A leucine on a short helix of the target stood out at this binding site, with six side chains of the starting binder gathered around it. The target was an HPr domain-containing protein from Arthrobacter, possibly just one domain of it, and the binder was a helical miniprotein of 73 residues.

Target sequence: MQPIVGHASGSGRRQDMVDEVVIGDPHGLHAALARRMADLVEGSGCDVRLHRSAEPQNAADAARLLDVLGLGLGAGETVLVTCSGPGAEGVLAGVVALLVATPPVT

Starting binder sequence: SELEEDEELLRGLIRRIPKLSPKKLRLVFRLIREGASEEEIEIAVEEMDVPPEDKRILAAELKERKARRRRQQ

Backbone model:
Amino acid sequence: MQPIVGHASGSGRRQDMVDEVVIGDPHGLHAALARRMADLVEGSGCDVRLHRSAEPQNAADAARLLDVLGLGLGAGETVLVTCSGPGAEGVLAGVVALLVATPPVT
Amino acid sequence: SELEEDEELLRGLIRRIPKLSPKKLRLVFRLIREGASEEEIEIAVEEMDVPPEDKRILAAELKERKARRRRQQ
């Protein structure tokens, strides 16, 4: 009864989904957060990249922990996330949700 | 100092493992200072472009660095 996510992928081959996200964690894109993102991306079958808007040539593979940390993204900084592959819309949404999340206030 | 200890270890590892990237190794030292788990260290080592034997050496040395840092607390 629920729609199958795969049916929504009529965007064709080579889908390059892009979103802009502000890092919500007050400690920035630290090791634990980068690890959770890498785990999500590695199981997805998608190529997910992060870069600062001013440095598109300096993109990090979201599945590679050291490459992501090398970007040096701090709290409140904006990062562009691109996602290519099967189910890219859902994978991108998951990555964005991880990155915008702040520690529970409640 | 903790930074001096990290630099000493870095120099030793670079000499032993010619293909090792100093930039990536410094990021791993940062991970350890930020409290990275042994599993996170293993993941980081897997990202290094070095032979498997060298990855084993790196993982052992970095885990020992983490353990020593914890004992100093």

That leucine, L66, lay in a nonpolar patch with the target's L65, L69, G70 and A31, bordered by the charged R35, R64 and D67. The binder met it mainly with helices 2 and 3. Each round edited the best design so far, called the parent. All structures and outcomes here were computed by modelling, and none was measured in an experiment.

## Round 1: K24Q

The binder's K24, on helix 2, lay against target L66 and near the like charge of target R64. With glutamine in its place, predicted binding was reduced. The variant could not be placed reliably on the target. Any relief of charge repulsion may have mattered less than the packing of lysine's long aliphatic stem.

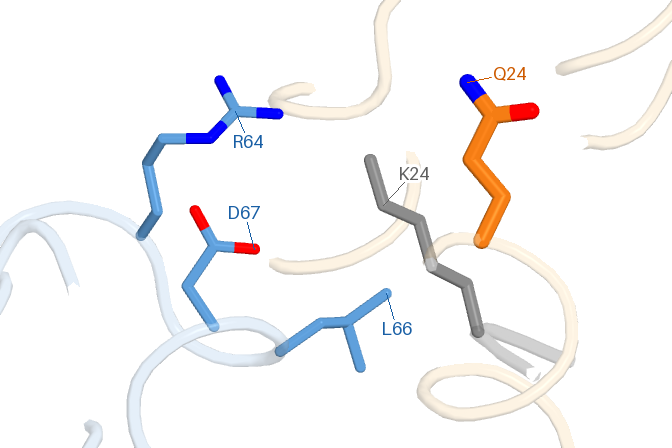
K24Q is laid onto the parent's pose near target R64, L66 and D67, with the old side chain gray, the new one orange and target residues blue. The close-ups each come from a single predicted structure, whose polar contacts are dashed; the text counts only contacts that most of the models share.

## Round 2: A44S and E47D

On binder helix 3, A44 touched target L66, while E47 lay along target R64, L65 and L66 and made hydrogen bonds involving the backbone. The double edit underperformed in silico, and its pose was uncertain. Serine may have been too polar beside a leucine, or aspartate too short to reach the backbone, but the two effects could not be separated.

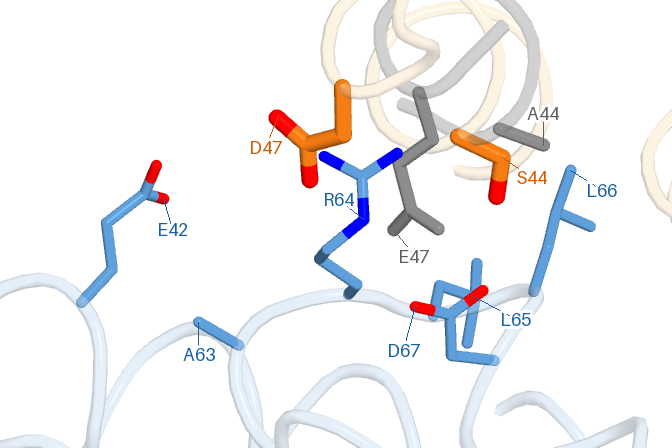
E47D and A44S are overlaid on the parent's pose beside target R64, L65 and L66.

## Round 3: E34F, E47S and D49E

Binder E47 was edited again, along with E34, which grazed target H30 and A31, and the loop residue D49, which had no lasting contact. Together the edits were predicted to diminish binding. No dependable pose emerged. Serine probably could not span the distance that glutamate had bridged, though either companion edit could also have contributed.

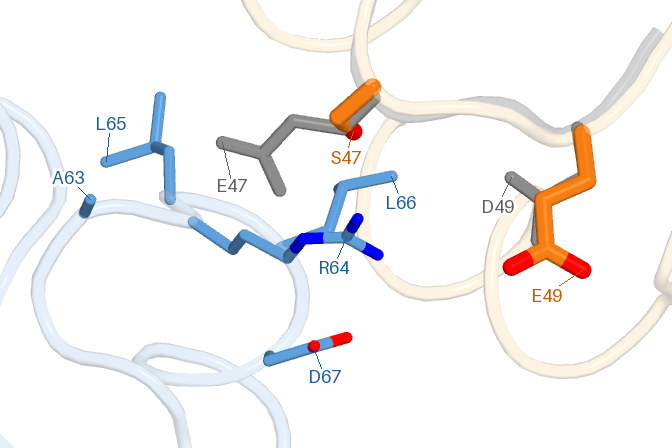
E47S and D49E are shown with target residues A63 through D67.

## Round 4: E39W and E47Y

Aromatic rings replaced two glutamates of binder helix 3: E39, which brushed target R35, and E47, which bonded to the backbone of target L65 and L66. The modelled interface deteriorated, leaving no trustworthy contacts to inspect. Removing two negative charges from a helix facing arginines was one possible cause.

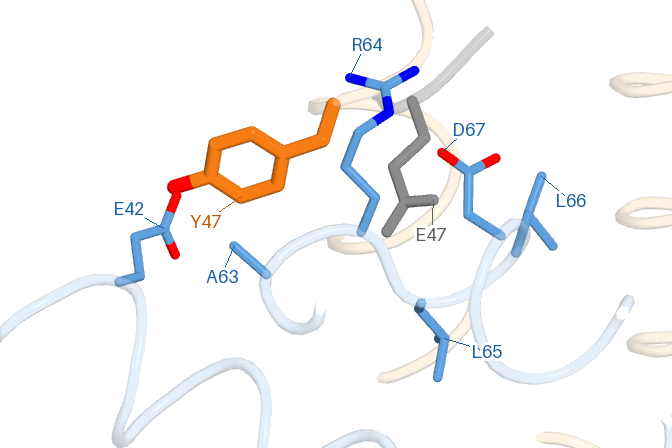
E47Y is superimposed on the parent's pose next to target R64, L65 and L66.

## Round 5: E40I and E47Y

The same tyrosine edit was paired with isoleucine at binder E40, which had rested against target R35. This variant was expected to be a weaker binder. Its position on the target was unresolved. Isoleucine offered the arginine no charge partner, so the loss need not have come from the tyrosine.

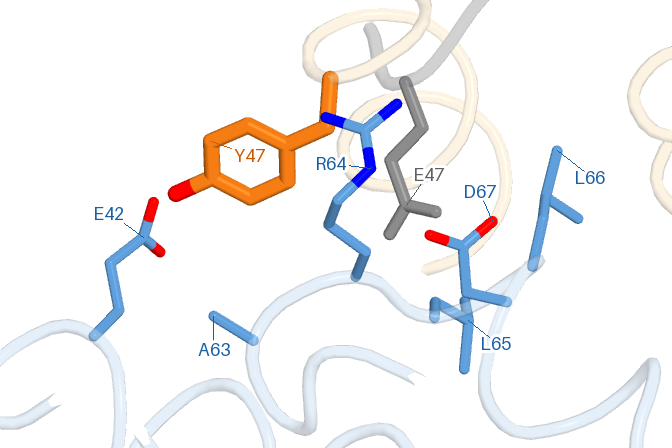
E47Y from this variant is laid onto the parent's pose by target residues A63 through D67.

## Round 6: L27F, E40D and I43V

Binder L27 covered target L66, L69 and G70, binder E40 leaned on target R35, and binder I43 had no consistent partner. Enlarging the first and shortening the other two reduced predicted binding. The complex had no reliable arrangement. A rigid ring might have crowded the target helix at G70, but no single edit could be blamed.

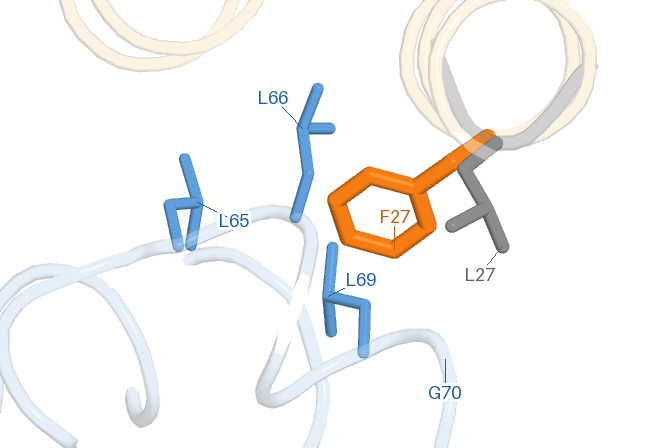
L27F is overlaid on the parent's pose against target L65, L66, L69 and G70.

## Round 7: A44M and E47L

Two binder residues touching target L66, the small A44 and the hydrogen-bonding E47, became methionine and leucine. The variant underperformed its parent in silico and found no convincing pose. Nonpolar side chains generally suit a leucine patch, but methionine may have lacked room, and leucine's side chain could make no hydrogen bonds.

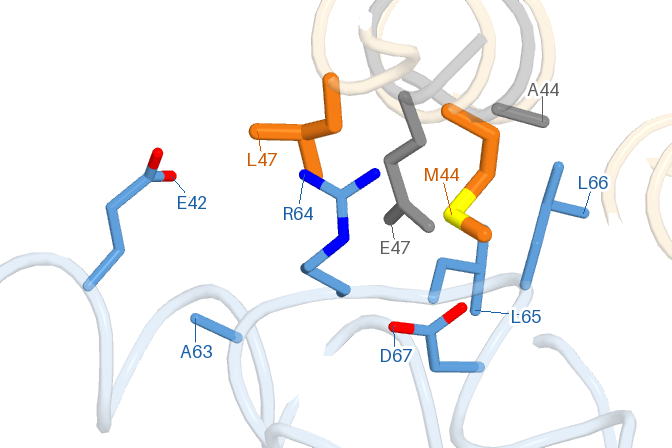
E47L and A44M are placed on the parent's pose near target R64, L65 and L66.

## Round 8: L31F and E40I

Phenylalanine replaced binder L31, which nestled among target A31, L65 and L69, and isoleucine replaced binder E40 beside target R35. The pair was predicted to diminish binding. With the placement uncertain, an oversized ring and the loss of an acid near the arginine were both plausible explanations.

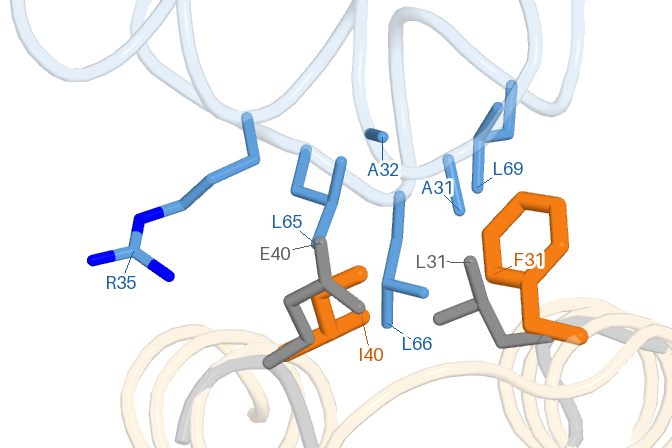
L31F and E40I are superimposed on the parent's pose with target A31, R35, L65 and L69.

## Round 9: E40A

Binder E40, the neighbour of target R35, was trimmed to alanine with no other edit. Predicted binding was reduced, and the binder no longer docked in a well-defined way. Because alanine is comfortable in helices, the likelier cause was the loss of glutamate's charge or packing against the arginine.

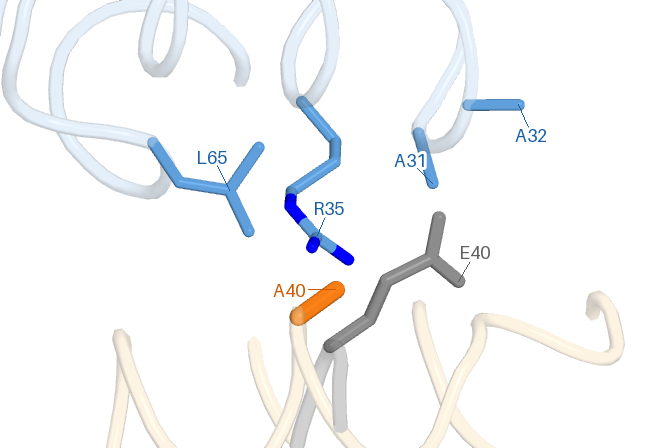
E40A is laid onto the parent's pose near target A31, A32, R35 and L65.

## Round 10: L31I and A44Y

Binder L31, in contact with target A31, L65 and L69, became isoleucine, while binder A44, against target L66, became tyrosine. The result was expected to be a weaker binder. No pose could be trusted. Tyrosine may have overfilled the space of a methyl group, and isoleucine's branching near the backbone may also have disturbed packing.

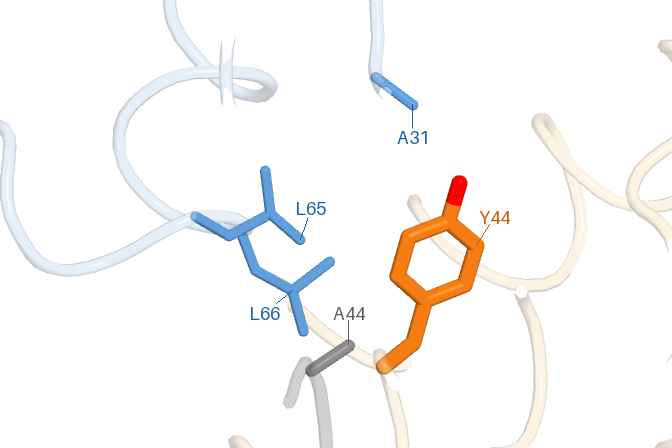
A44Y is shown with target A31, L65 and L66.

## Round 11: E39F

Binder E39 made only glancing contact with target R35 before it was changed to phenylalanine. The modelled interface deteriorated, and the pose became doubtful. So light a contact hardly explained the loss, although opposite charges attract without touching and that attraction may have helped.

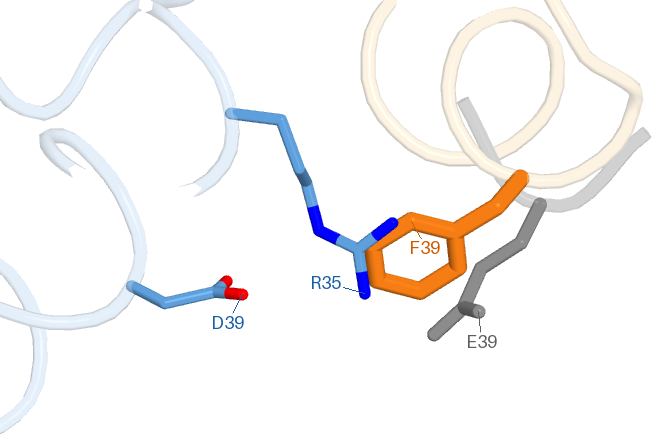
Binder edit E39F is overlaid on the parent's pose beside the target's R35 and D39.

## Round 12: L31M, E38D and E40D

Methionine replaced binder L31, which touched target A31, L65 and L69. Aspartates replaced binder E38, which had no regular contact, and E40, which lay against target R35. Predicted binding was greatly improved, and this variant became the parent.

D40 formed a salt bridge with target R35, M31 touched target A31 and L69, and D38 remained without a partner. Binder E47 lost its packing on target L66 but also its closeness to the like charge of target D67. The shorter acid may have met the arginine at a better distance, and flexible methionine may have eased the fit. Neither could take sole credit, and E40D had also been part of the losing combination in round 6.

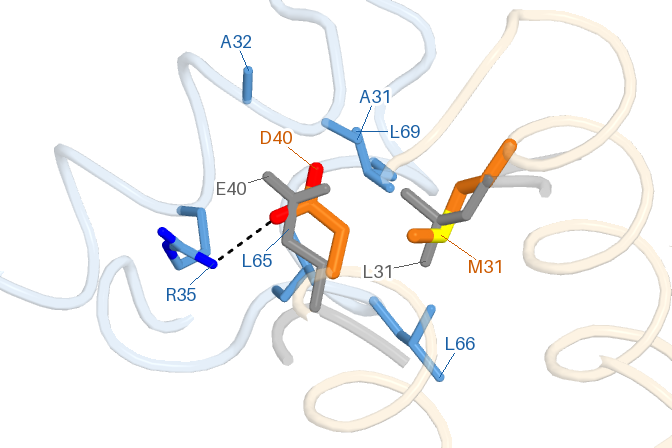
L31M and E40D are shown among target A31, R35, L65 and L69.

## Round 13: L27R, E39R and A44D

In the new parent, L27 touched target L66 and G70, A44 touched target L66, and E39 formed a salt bridge with target R35. Charging the first two and reversing the third was predicted to diminish binding sharply. No credible pose remained. Burying charges against leucine is costly, and an arginine facing R35 would probably have been repelled.

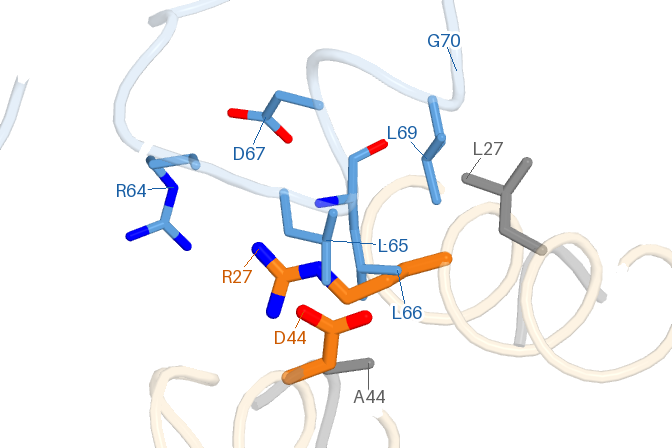
L27R and A44D are laid onto the parent's pose around target L65, L66, L69 and G70.

## Round 14: R69F

The binder's R69, on helix 4, had no steady contact with the target. The phenylalanine variant outperformed the parent in silico and was carried forward.

F69 made no lasting contact either. Elsewhere, binder M31 gained packing on target L65, binder E34 hydrogen-bonded to the backbone of target A31, and binder E47 regained packing on target L66. The effect was presumably indirect, perhaps through the arrangement of the binder's helices, but the contacts did not reveal how.

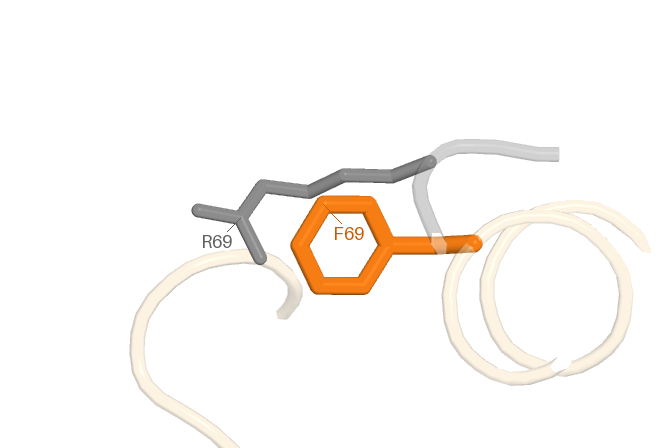
Binder edit R69F is shown with no target residue near enough to draw.

## Round 15: E39D and M48N

Binder E39, salt-bridged to target R35, was shortened to aspartate, and M48, a binder loop residue resting on target L66, became asparagine. The modelled interface deteriorated severely.

D39 only grazed R35, and N48 only grazed target R64 and L66. Binder E34 lost its hydrogen bond and E47 its packing on L66. A new salt bridge from binder K24 to target D67, and added packing of binder D40 on R35, did not compensate. Both replacements probably lacked reach, and asparagine was also a polar partner for a leucine.

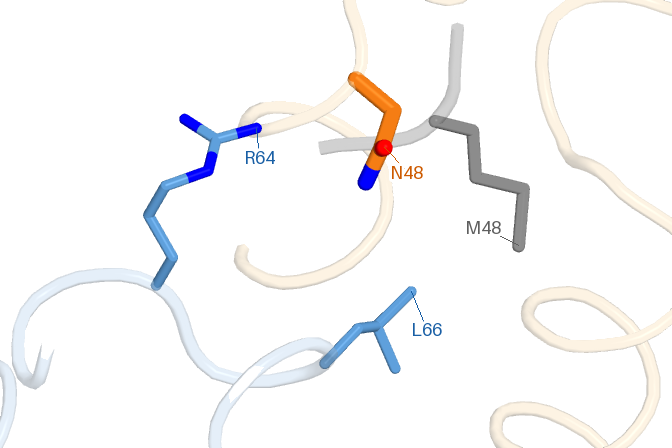
M48N is shown beside target R64 and L66.

## Round 16: M48I and A59V

Binder M48, against target L66, was changed to isoleucine, and A59, on helix 4 without a regular target contact, to valine. These edits were predicted to boost binding, and both passed into the parent.

I48 kept the contact with L66, while V59 gained none. The less flexible isoleucine might have presented a steadier nonpolar surface, or valine might have helped the binder's own packing. The unchanged contacts could not settle the question.

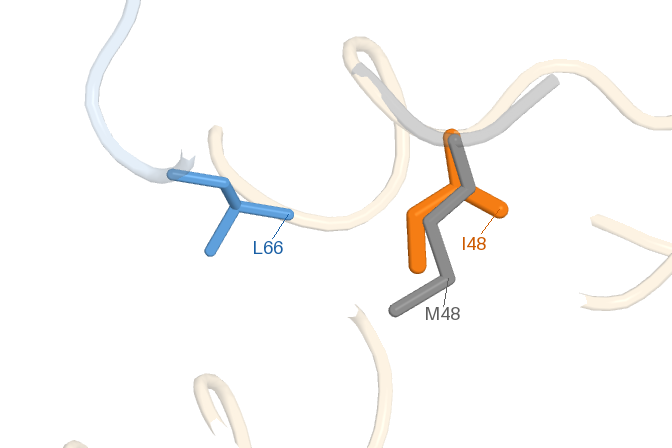
M48I is shown against target L66.

## Round 17: E47Y

Tyrosine was now tried alone at binder E47, which lay along target R64 and L65 and hydrogen-bonded to the backbone of L65 and L66. Predicted binding was essentially unchanged, and the parent kept glutamate.

Y47 leaned on L65 and L66 without those bonds, and the pose shifted. Binder D40 gained hydrogen bonds to target H30 and the backbone of A31, and binder K24 moved clear of target R64. Meanwhile binder L27 lost target G70, and binder V28 lost L66. Gains and losses apparently balanced, so glutamate was replaceable in this parent. The losses in rounds 4 and 5 may have reflected the accompanying edits or the earlier parent.

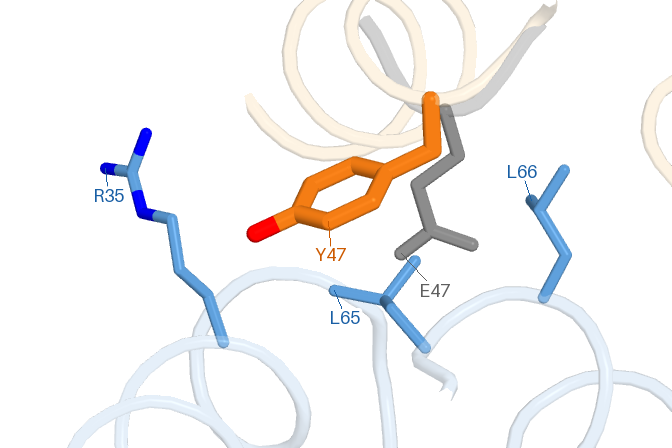
E47Y is shown with target R35, L65 and L66, with the parent laid onto the new pose.

## Round 18: A44Y

Binder A44, whose methyl group met target L66, became tyrosine, this time as a single edit. The variant was expected to be a far weaker binder and had no reliable pose. The ring probably could not fit where helix 3 approached the target so closely, a reading consistent with rounds 7 and 10.

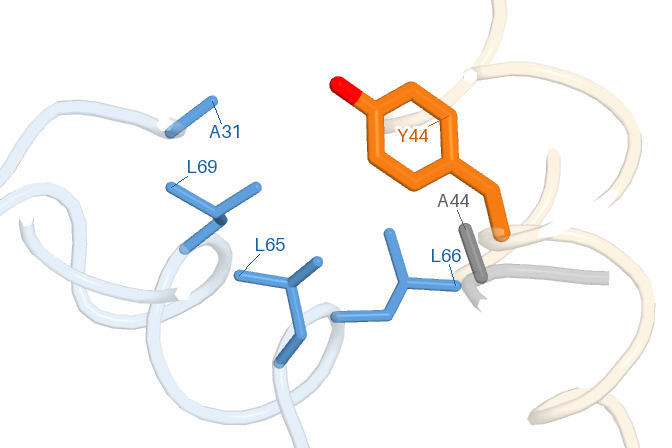
A44Y is shown among target A31, L65, L66 and L69.

## Round 19: I43V

Binder I43, which by now rested against target R35, was shortened to valine. The variant performed about as well as the parent in silico, so isoleucine stayed. V43 still lay against R35, suggesting that the extra carbon added little.

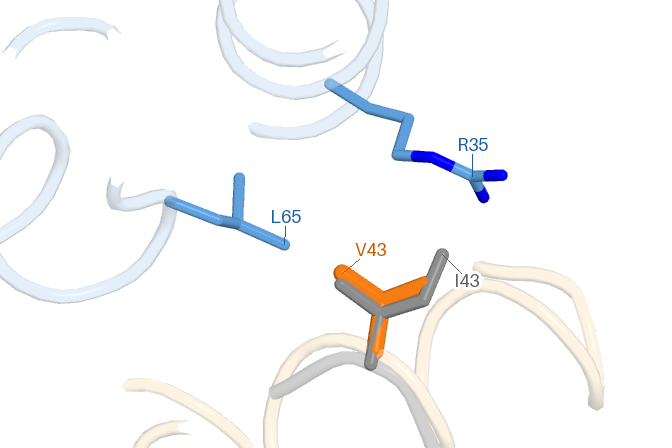
I43V is shown near target R35 and L65.

## What the predictions favored

The best design came from round 16 and carried L31M, E38D, E40D, M48I, A59V and R69F. It far outperformed the starting binder in silico, and its interface was predicted with confidence.

Final binder sequence: SELEEDEELLRGLIRRIPKLSPKKLRLVFRMIREGASDEDIEIAVEEIDVPPEDKRILVAELKERKARFRRQQ

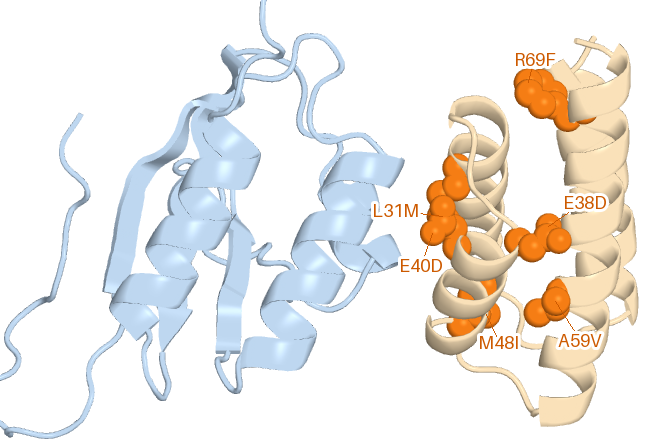
The whole final complex is shown with the target pale blue, the binder pale orange and the side chains that differ from the start as orange spheres.

The predictions favored a close nonpolar collar around target L66, formed by binder L27, V28, A44, I48 and probably the stem of K24. A small alanine was preferred at position 44 and a hydrophobic side chain at 48. Binder M31 extended the cover across target A31, L65 and L69.

At the rim, they favored two acids bridging to target R35, glutamate at binder position 39 and aspartate at 40, with isoleucine or valine alongside at 43. Binder R30 and E34 hydrogen-bonded to the target backbone at L69 and A31 respectively, and E47 did so at L65 and L66, although tyrosine served about equally well there in the best design. Away from the interface, phenylalanine was preferred to arginine at binder position 69.

The clearest things to avoid, each shown by a single edit, were a bulky ring at binder position 44, removal of the acid at 39 or 40, and glutamine at 24. Combined edits argued less firmly against putting charged or polar side chains at 27, 44 or 48, where the modelled binder enclosed the target's central leucine.